The starting design is a 125-residue nanobody that sits against strands and adjoining loops of its target, a C-type lysozyme inhibitor domain-containing protein from Pseudomonadota. All structures and binding effects described here are computed, not measured. Residues are numbered sequentially along each chain, not by an antibody scheme.

Target sequence: MIRHAAIFLLVSLCTACGSYKAVRPSAPIPVVAEAETYSVNYEAANGQRITAVYINSNSPMTVELRQGNTVESLKQIQSWAKGVEYSNLSTRWHVQEGFATLTRRGKPIVFTEIIE

Starting nanobody: DVQLVESGGGLVQPGGSLRLSCAASGFVSSLKDMGWFRQAPGKEREFIGAIDVDGNSQYYAVSEKGRFTISRDNSKNTLYLQMNSLRPEDTAVYYCAASGNDPDDPDDENKYDYWGQGTLVTVSS

Structure prediction before any mutation:
Amino acid sequence: MIRHAAIFLLVSLCTACGSYKAVRPSAPIPVVAEAETYSVNYEAANGQRITAVYINSNSPMTVELRQGNTVESLKQIQSWAKGVEYSNLSTRWHVQEGFATLTRRGKPIVFTEIIE
Amino acid sequence: DVQLVESGGGLVQPGGSLRLSCAASGFVSSLKDMGWFRQAPGKEREFIGAIDVDGNSQYYAVSEKGRFTISRDNSKNTLYLQMNSLRPEDTAVYYCAASGNDPDDPDDENKYDYWGQGTLVTVSS
């Protein structure tokens, strides 16, 4: 009789290798443990790029939206089960997993997180 | 049809502060974004900051974040720039600009339809 459970257990250990970024020596990943300030790069379908710098040390928490040579700051106004919203009453930045929606003057643009 | 007049420039010592004003007149109901630019001798004009029509969205040049504060008072049709911790490198002619549109690129000087004549700021001992 075959013992497929033991073989499957070994294969499950190999799937942990898929997170080799997290396995890198502890030098470059202080992000979660000291994530008082961190940045994420985004790109919209029309080629616009935003670097969002999240500043969790502020009260309320803030984000800086950097686009070209400009920066705009927004305050966190809402936390949802699957997202965080920042605003200054005219601009909204709604962060969800893997993307954020920028709304300026009623014009929503979806920005997808990019890795680089 | 829209005129912009800057004021408040002058001589200030390093570490000092100045507040610039820009009074808008004429067909001001058409105005949307307003901004500040500056040009030092021998340099290209550079963006400082911009503010939307409601005053809620404030954009700053990344290099100038923290020292300058832009604001506007629409009841007086006046744009302001508060400059703190001034350095000799801030010596320039400062220009007020205004747009009849909501530009996506507030740092692009070509998006601004109206310009003032400028006010000189000199930071020197």

In CDR2, Ser57 hydrogen-bonds to the target's Glu72, Asn88 and Thr91, Asp52 and Asn56 bond to its Ser90, and Tyr59 rests against its Glu72. Framework residues Tyr60 and Val62 pair backbone to backbone with target Val71 and Asn69, respectively. Asp33 in CDR1 and Asp102 in CDR3 form salt bridges with target Arg105. This design is the first baseline, the best design so far against which a variant is judged.

Once Asp107→Leu is made, the predicted interaction with the target is severely undermined. This CDR3 aspartate hydrogen-bonds to the backbone of target Asn69 and lies against Thr70. Leucine cannot make that bond and is bulkier, either of which may explain why no reliable binding arrangement emerges.

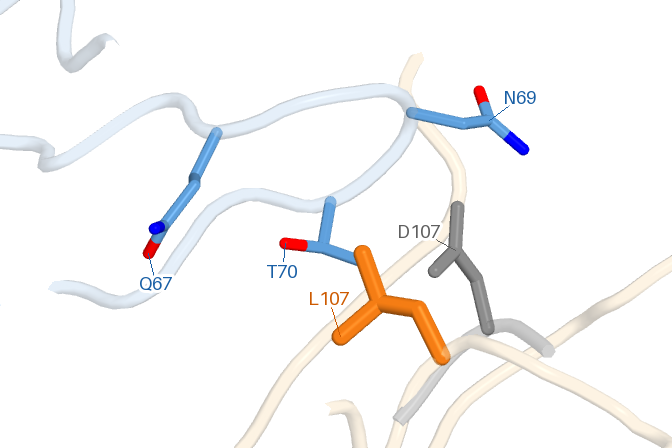
Asp107→Leu overlaid on the baseline pose, with the old side chain gray, the new one orange and target Gln67, Asn69 and Thr70 blue. These views use one predicted model apiece and draw its polar contacts as dashes; the text follows the consensus of the predictions, so the two can differ.

For the Asp33→Tyr variant, binding is predicted to deteriorate sharply. The edit replaces the CDR1 charge that pairs with target Arg105 by a large neutral ring. The variant cannot be placed with confidence, plausibly because of the lost salt bridge, the added bulk or both.

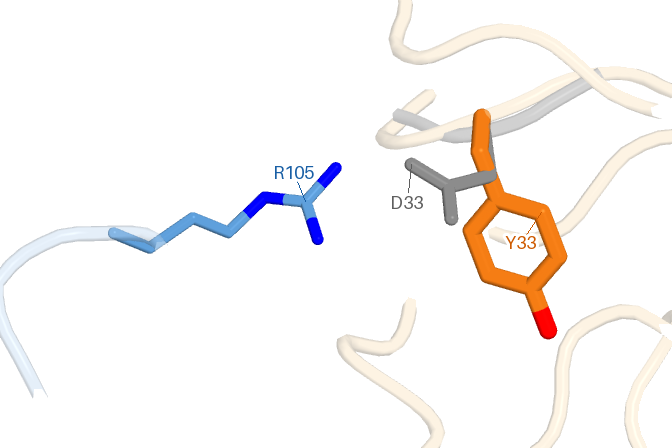
Asp33→Tyr overlaid on the baseline pose beside target Arg105.

Once Ser57→Glu is introduced, the nanobody is expected to become a far weaker binder. Serine's small hydroxyl links target Glu72, Asn88 and Thr91. Glutamate is probably too long for this niche and would bring like charge toward Glu72, although the model leaves its position unsettled.

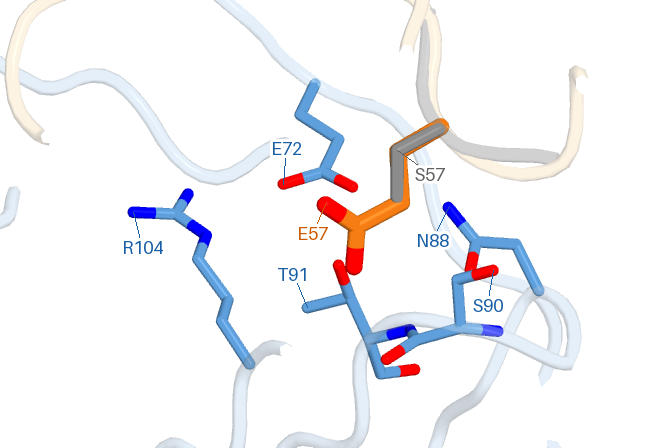
Ser57→Glu overlaid on the baseline pose among target Glu72, Asn88 and Thr91.

Next to the baseline, the Pro106→Phe variant is predicted to bind better. The CDR3 proline only grazes target Thr70, and phenylalanine extends this light contact to Arg104 and Arg105. Elsewhere, binder Tyr59 now packs against target Arg104, and binder Asp102 gains a backbone hydrogen bond with target Arg105. The benefit may therefore come from an adjustment of the loop more than from the ring itself. This variant becomes the baseline.

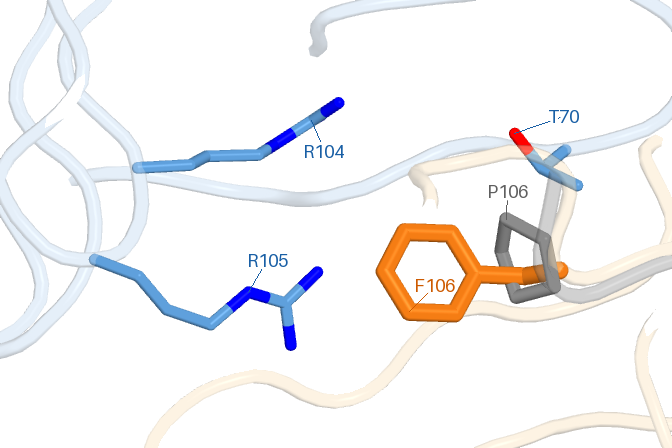
Pro106→Phe with target Thr70, Arg104 and Arg105.

Relative to the baseline, Tyr59→Pro + Asp104→Glu seems in the model to strongly disfavor complex formation. Tyr59 both packs against and hydrogen-bonds to target Glu72 and Arg104, while Asp104 in CDR3 forms a salt bridge with target Arg105. Proline removes the ring and constrains the backbone, and glutamate moves the charge outward. No dependable complex results, and the two effects cannot be separated.

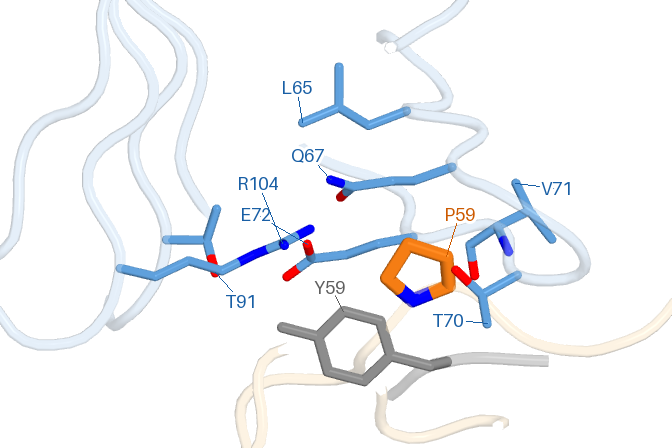
Tyr59→Pro overlaid on the baseline pose near target Val71, Glu72 and Arg104.

Once Ser57→Lys is made, the computed interaction is greatly weakened. The hydroxyl that bonds to target Glu72, Asn88 and Thr91 is again removed, and the nanobody's placement becomes uncertain. Since long side chains of either charge fare badly, size and hydrogen-bond geometry probably matter more here than charge.

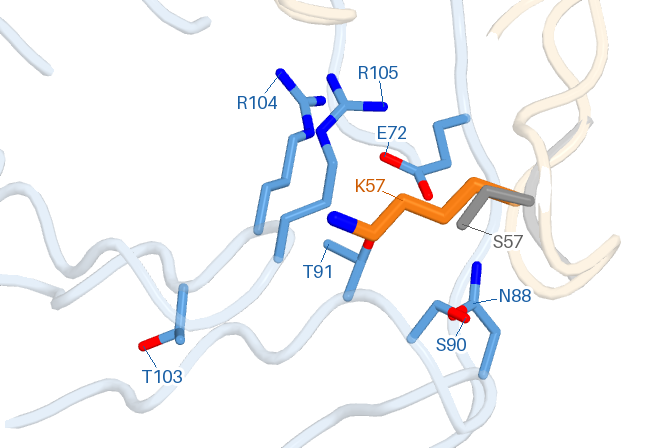
Ser57→Lys overlaid on the baseline pose among target Glu72, Asn88 and Thr91.

For the Asp107→His variant, predicted binding deteriorates steeply. Histidine can form hydrogen bonds, yet no convincing arrangement replaces the aspartate's contacts with target Asn69 and Thr70. Together with the leucine result, this suggests limited room beside the target loop.

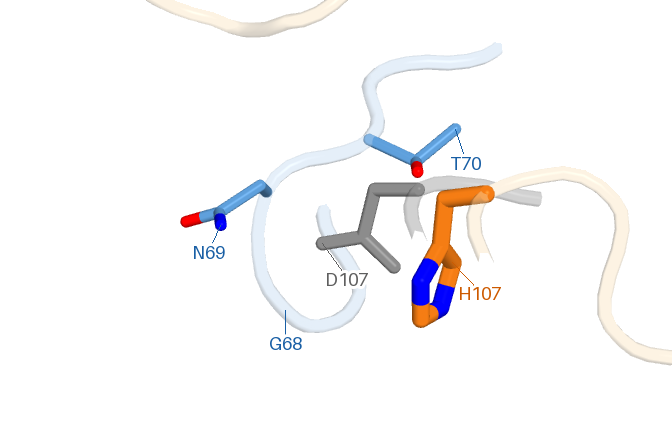
Asp107→His with target Gly68, Asn69 and Thr70.

Once Asn56→Asp + Phe106→Pro is introduced, the nanobody becomes a much weaker binder in the prediction. Asn56 lies against target Leu89 and Ser90 and hydrogen-bonds to the latter, while Phe106 brushes target Thr70, Arg104 and Arg105. The variant, which has no well-defined pose, amounts to the starting design with Asp56. Because that design does dock, a charge in place of the amide is probably unwelcome, in addition to the cost of restoring proline.

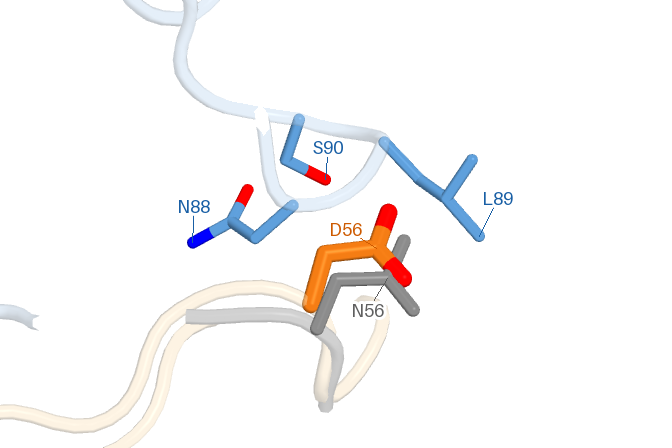
Asn56→Asp overlaid on the baseline pose near target Asn88, Leu89 and Ser90.

Next to the baseline, the Asp52→Leu variant is expected to bind far worse. Leucine cannot keep the aspartate's hydrogen bond to target Ser90, and no trustworthy complex is found. This part of CDR2 appears to need a polar group facing the target loop.

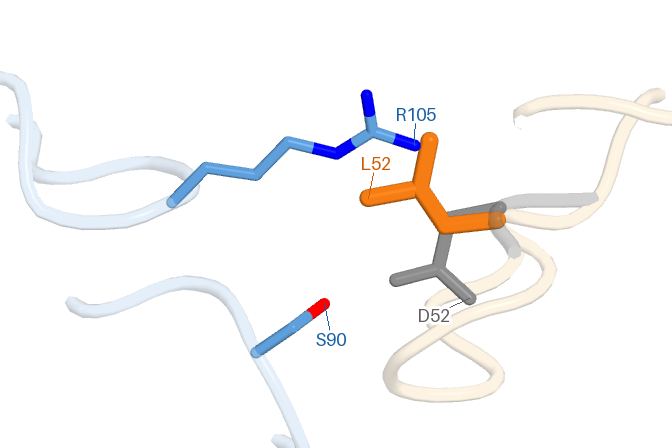
Asp52→Leu with target Ser90 and Arg105.

Relative to the baseline, Tyr59→Glu is predicted to disfavor complex formation heavily. The ring that lies across target Glu72 and Arg104 is lost, and the binding mode is unresolved. A carboxylate could in principle pair with the arginine, but reduced packing and repulsion from Glu72 probably outweigh that.

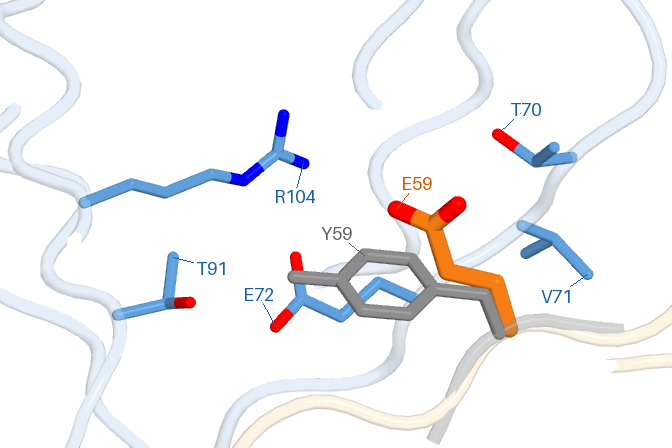
Tyr59→Glu overlaid on the baseline pose near target Glu72, Thr91 and Arg104.

Once Gln58→Trp is made, the modelled interaction is badly undermined. This CDR2 glutamine has only glancing contact with target Val71 and Glu72, yet the variant cannot be docked reliably. The contacts do not explain the loss.

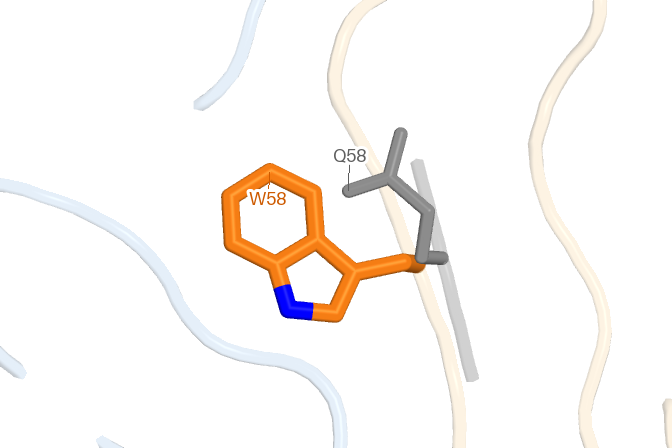
Gln58→Trp, with no target residue close enough to be drawn.

For the Pro103→Val variant, binding is predicted to improve. Proline scarcely reaches target Arg105, whereas valine engages it through a backbone hydrogen bond, perhaps because removing the ring frees the CDR3 main chain. Binder Asp102 gives up its own backbone bond to that arginine, and binder Val62 shifts its packing from target Thr70 to Val71. Val103 joins Phe106 in the baseline.

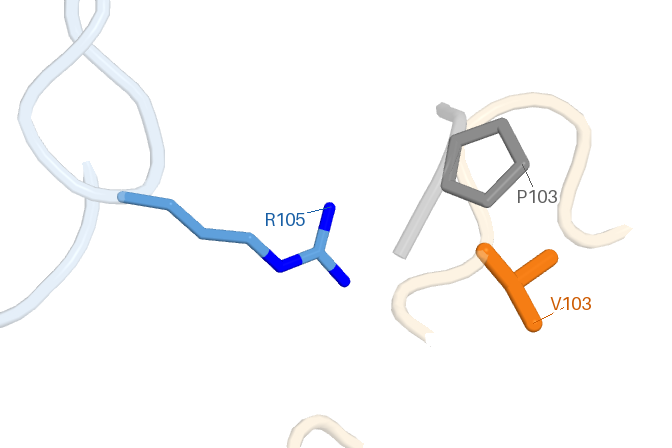
Pro103→Val with target Arg105.

Once Tyr59→Phe + Phe106→Trp is introduced, the nanobody is expected to become a tighter binder. Phe59 still rests on target Glu72 but loses the tyrosine's hydrogen bonds and its packing with target Arg104. Trp106 now lies against that arginine, a common pairing for a broad aromatic ring, while binder Asp107 loses its bond to the backbone of target Asn69. The new packing may compensate for these losses, but neither edit can be credited alone. Both are carried forward.

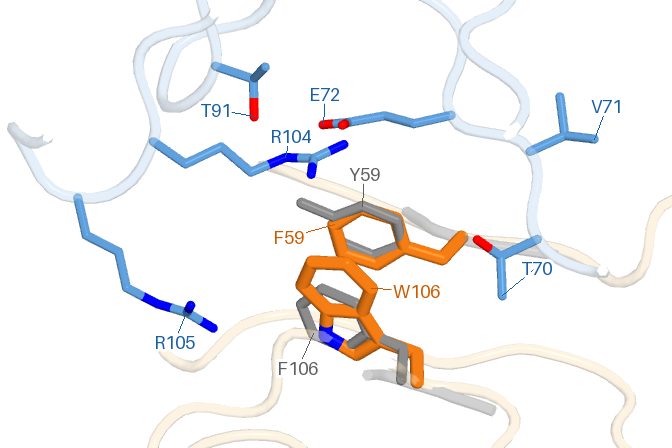
Tyr59→Phe + Phe106→Trp with target Thr70, Glu72, Arg104 and Arg105.

Next to the baseline, the Asp107→Ser variant is predicted to bind about equally well. The aspartate now only packs against target Asn69 and Thr70, and serine keeps the Asn69 contact. In this background a small polar residue seems sufficient without the charge. The baseline retains Asp107.

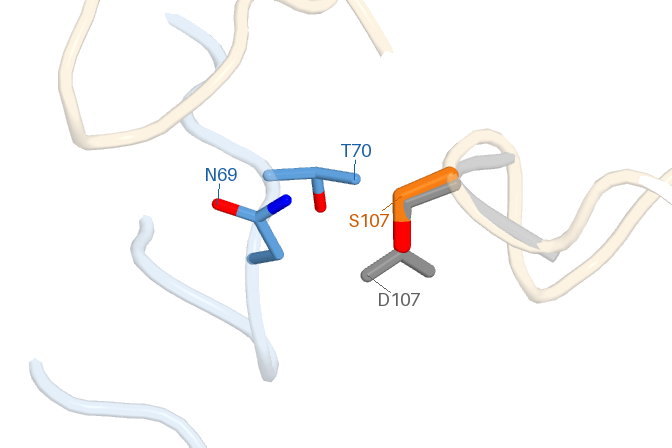
Asp107→Ser with target Asn69 and Thr70.

Relative to the baseline, Phe59→Asn + Asp107→Asn appears to make the computed complex far less favorable. The edits remove the ring on target Glu72 and neutralize the side chain beside target Asn69 and Thr70, leaving no credible pose. Since serine is tolerated at binder position 107, the lost ring is the likelier cause, though this variant does not isolate it.

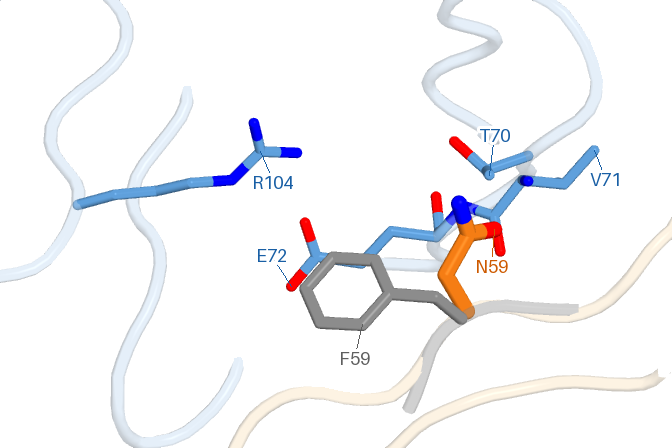
Phe59→Asn overlaid on the baseline pose near target Val71, Glu72 and Arg104.

Once Asp33→Glu is made, the predicted interaction is weakened. The salt bridge with target Arg105 survives, but binder Asp52 now pairs with that arginine and releases target Ser90. Binder Asn56 trades its hydrogen bond to Ser90 for one involving backbone, and binder Val62 loses a backbone bond to target Asn69. One extra methylene thus seems enough to disturb the neighboring network, and the edit is not kept.

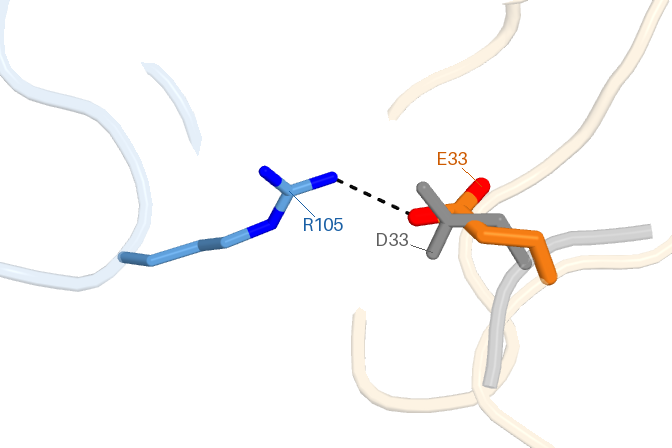
Asp33→Glu with target Arg105.

The best design overall carries Tyr59→Phe + Pro103→Val + Pro106→Trp. It is predicted to bind far better than the start, and its interface is modelled with confidence.

Final nanobody: DVQLVESGGGLVQPGGSLRLSCAASGFVSSLKDMGWFRQAPGKEREFIGAIDVDGNSQFYAVSEKGRFTISRDNSKNTLYLQMNSLRPEDTAVYYCAASGNDVDDWDDENKYDYWGQGTLVTVSS

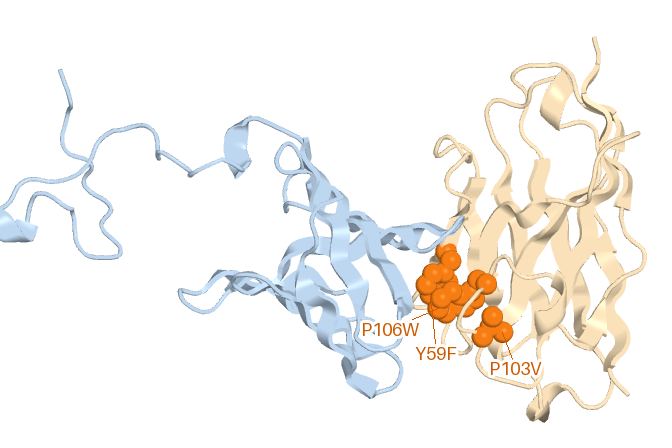
The final complex, with the target pale blue, the nanobody pale orange and the side chains that differ from the start as orange spheres.

For this target, the predictions favor a binder that surrounds target Arg105 with the carboxylates of Asp33, Asp102 and Asp104, with aspartate preferred to glutamate at position 33. They favor compact polar residues in CDR2: Asp52 and Asn56 for target Ser90, and Ser57 for target Glu72, Asn88 and Thr91. Aromatic rings suit binder positions 59 and 106, against target Glu72 and Arg104 respectively, and valine at 103 allows a backbone bond to target Arg105. The framework completes the interface, with Phe47 against target Thr70 and the backbones of Tyr60 and Val62 paired with target Val71 and Asn69. On the binder, the predictions argue against long charged side chains at 57, leucine at 52, tyrosine at 33, tryptophan at 58, loss of the ring at 59, bulky residues at 107, and proline at 103 or 106.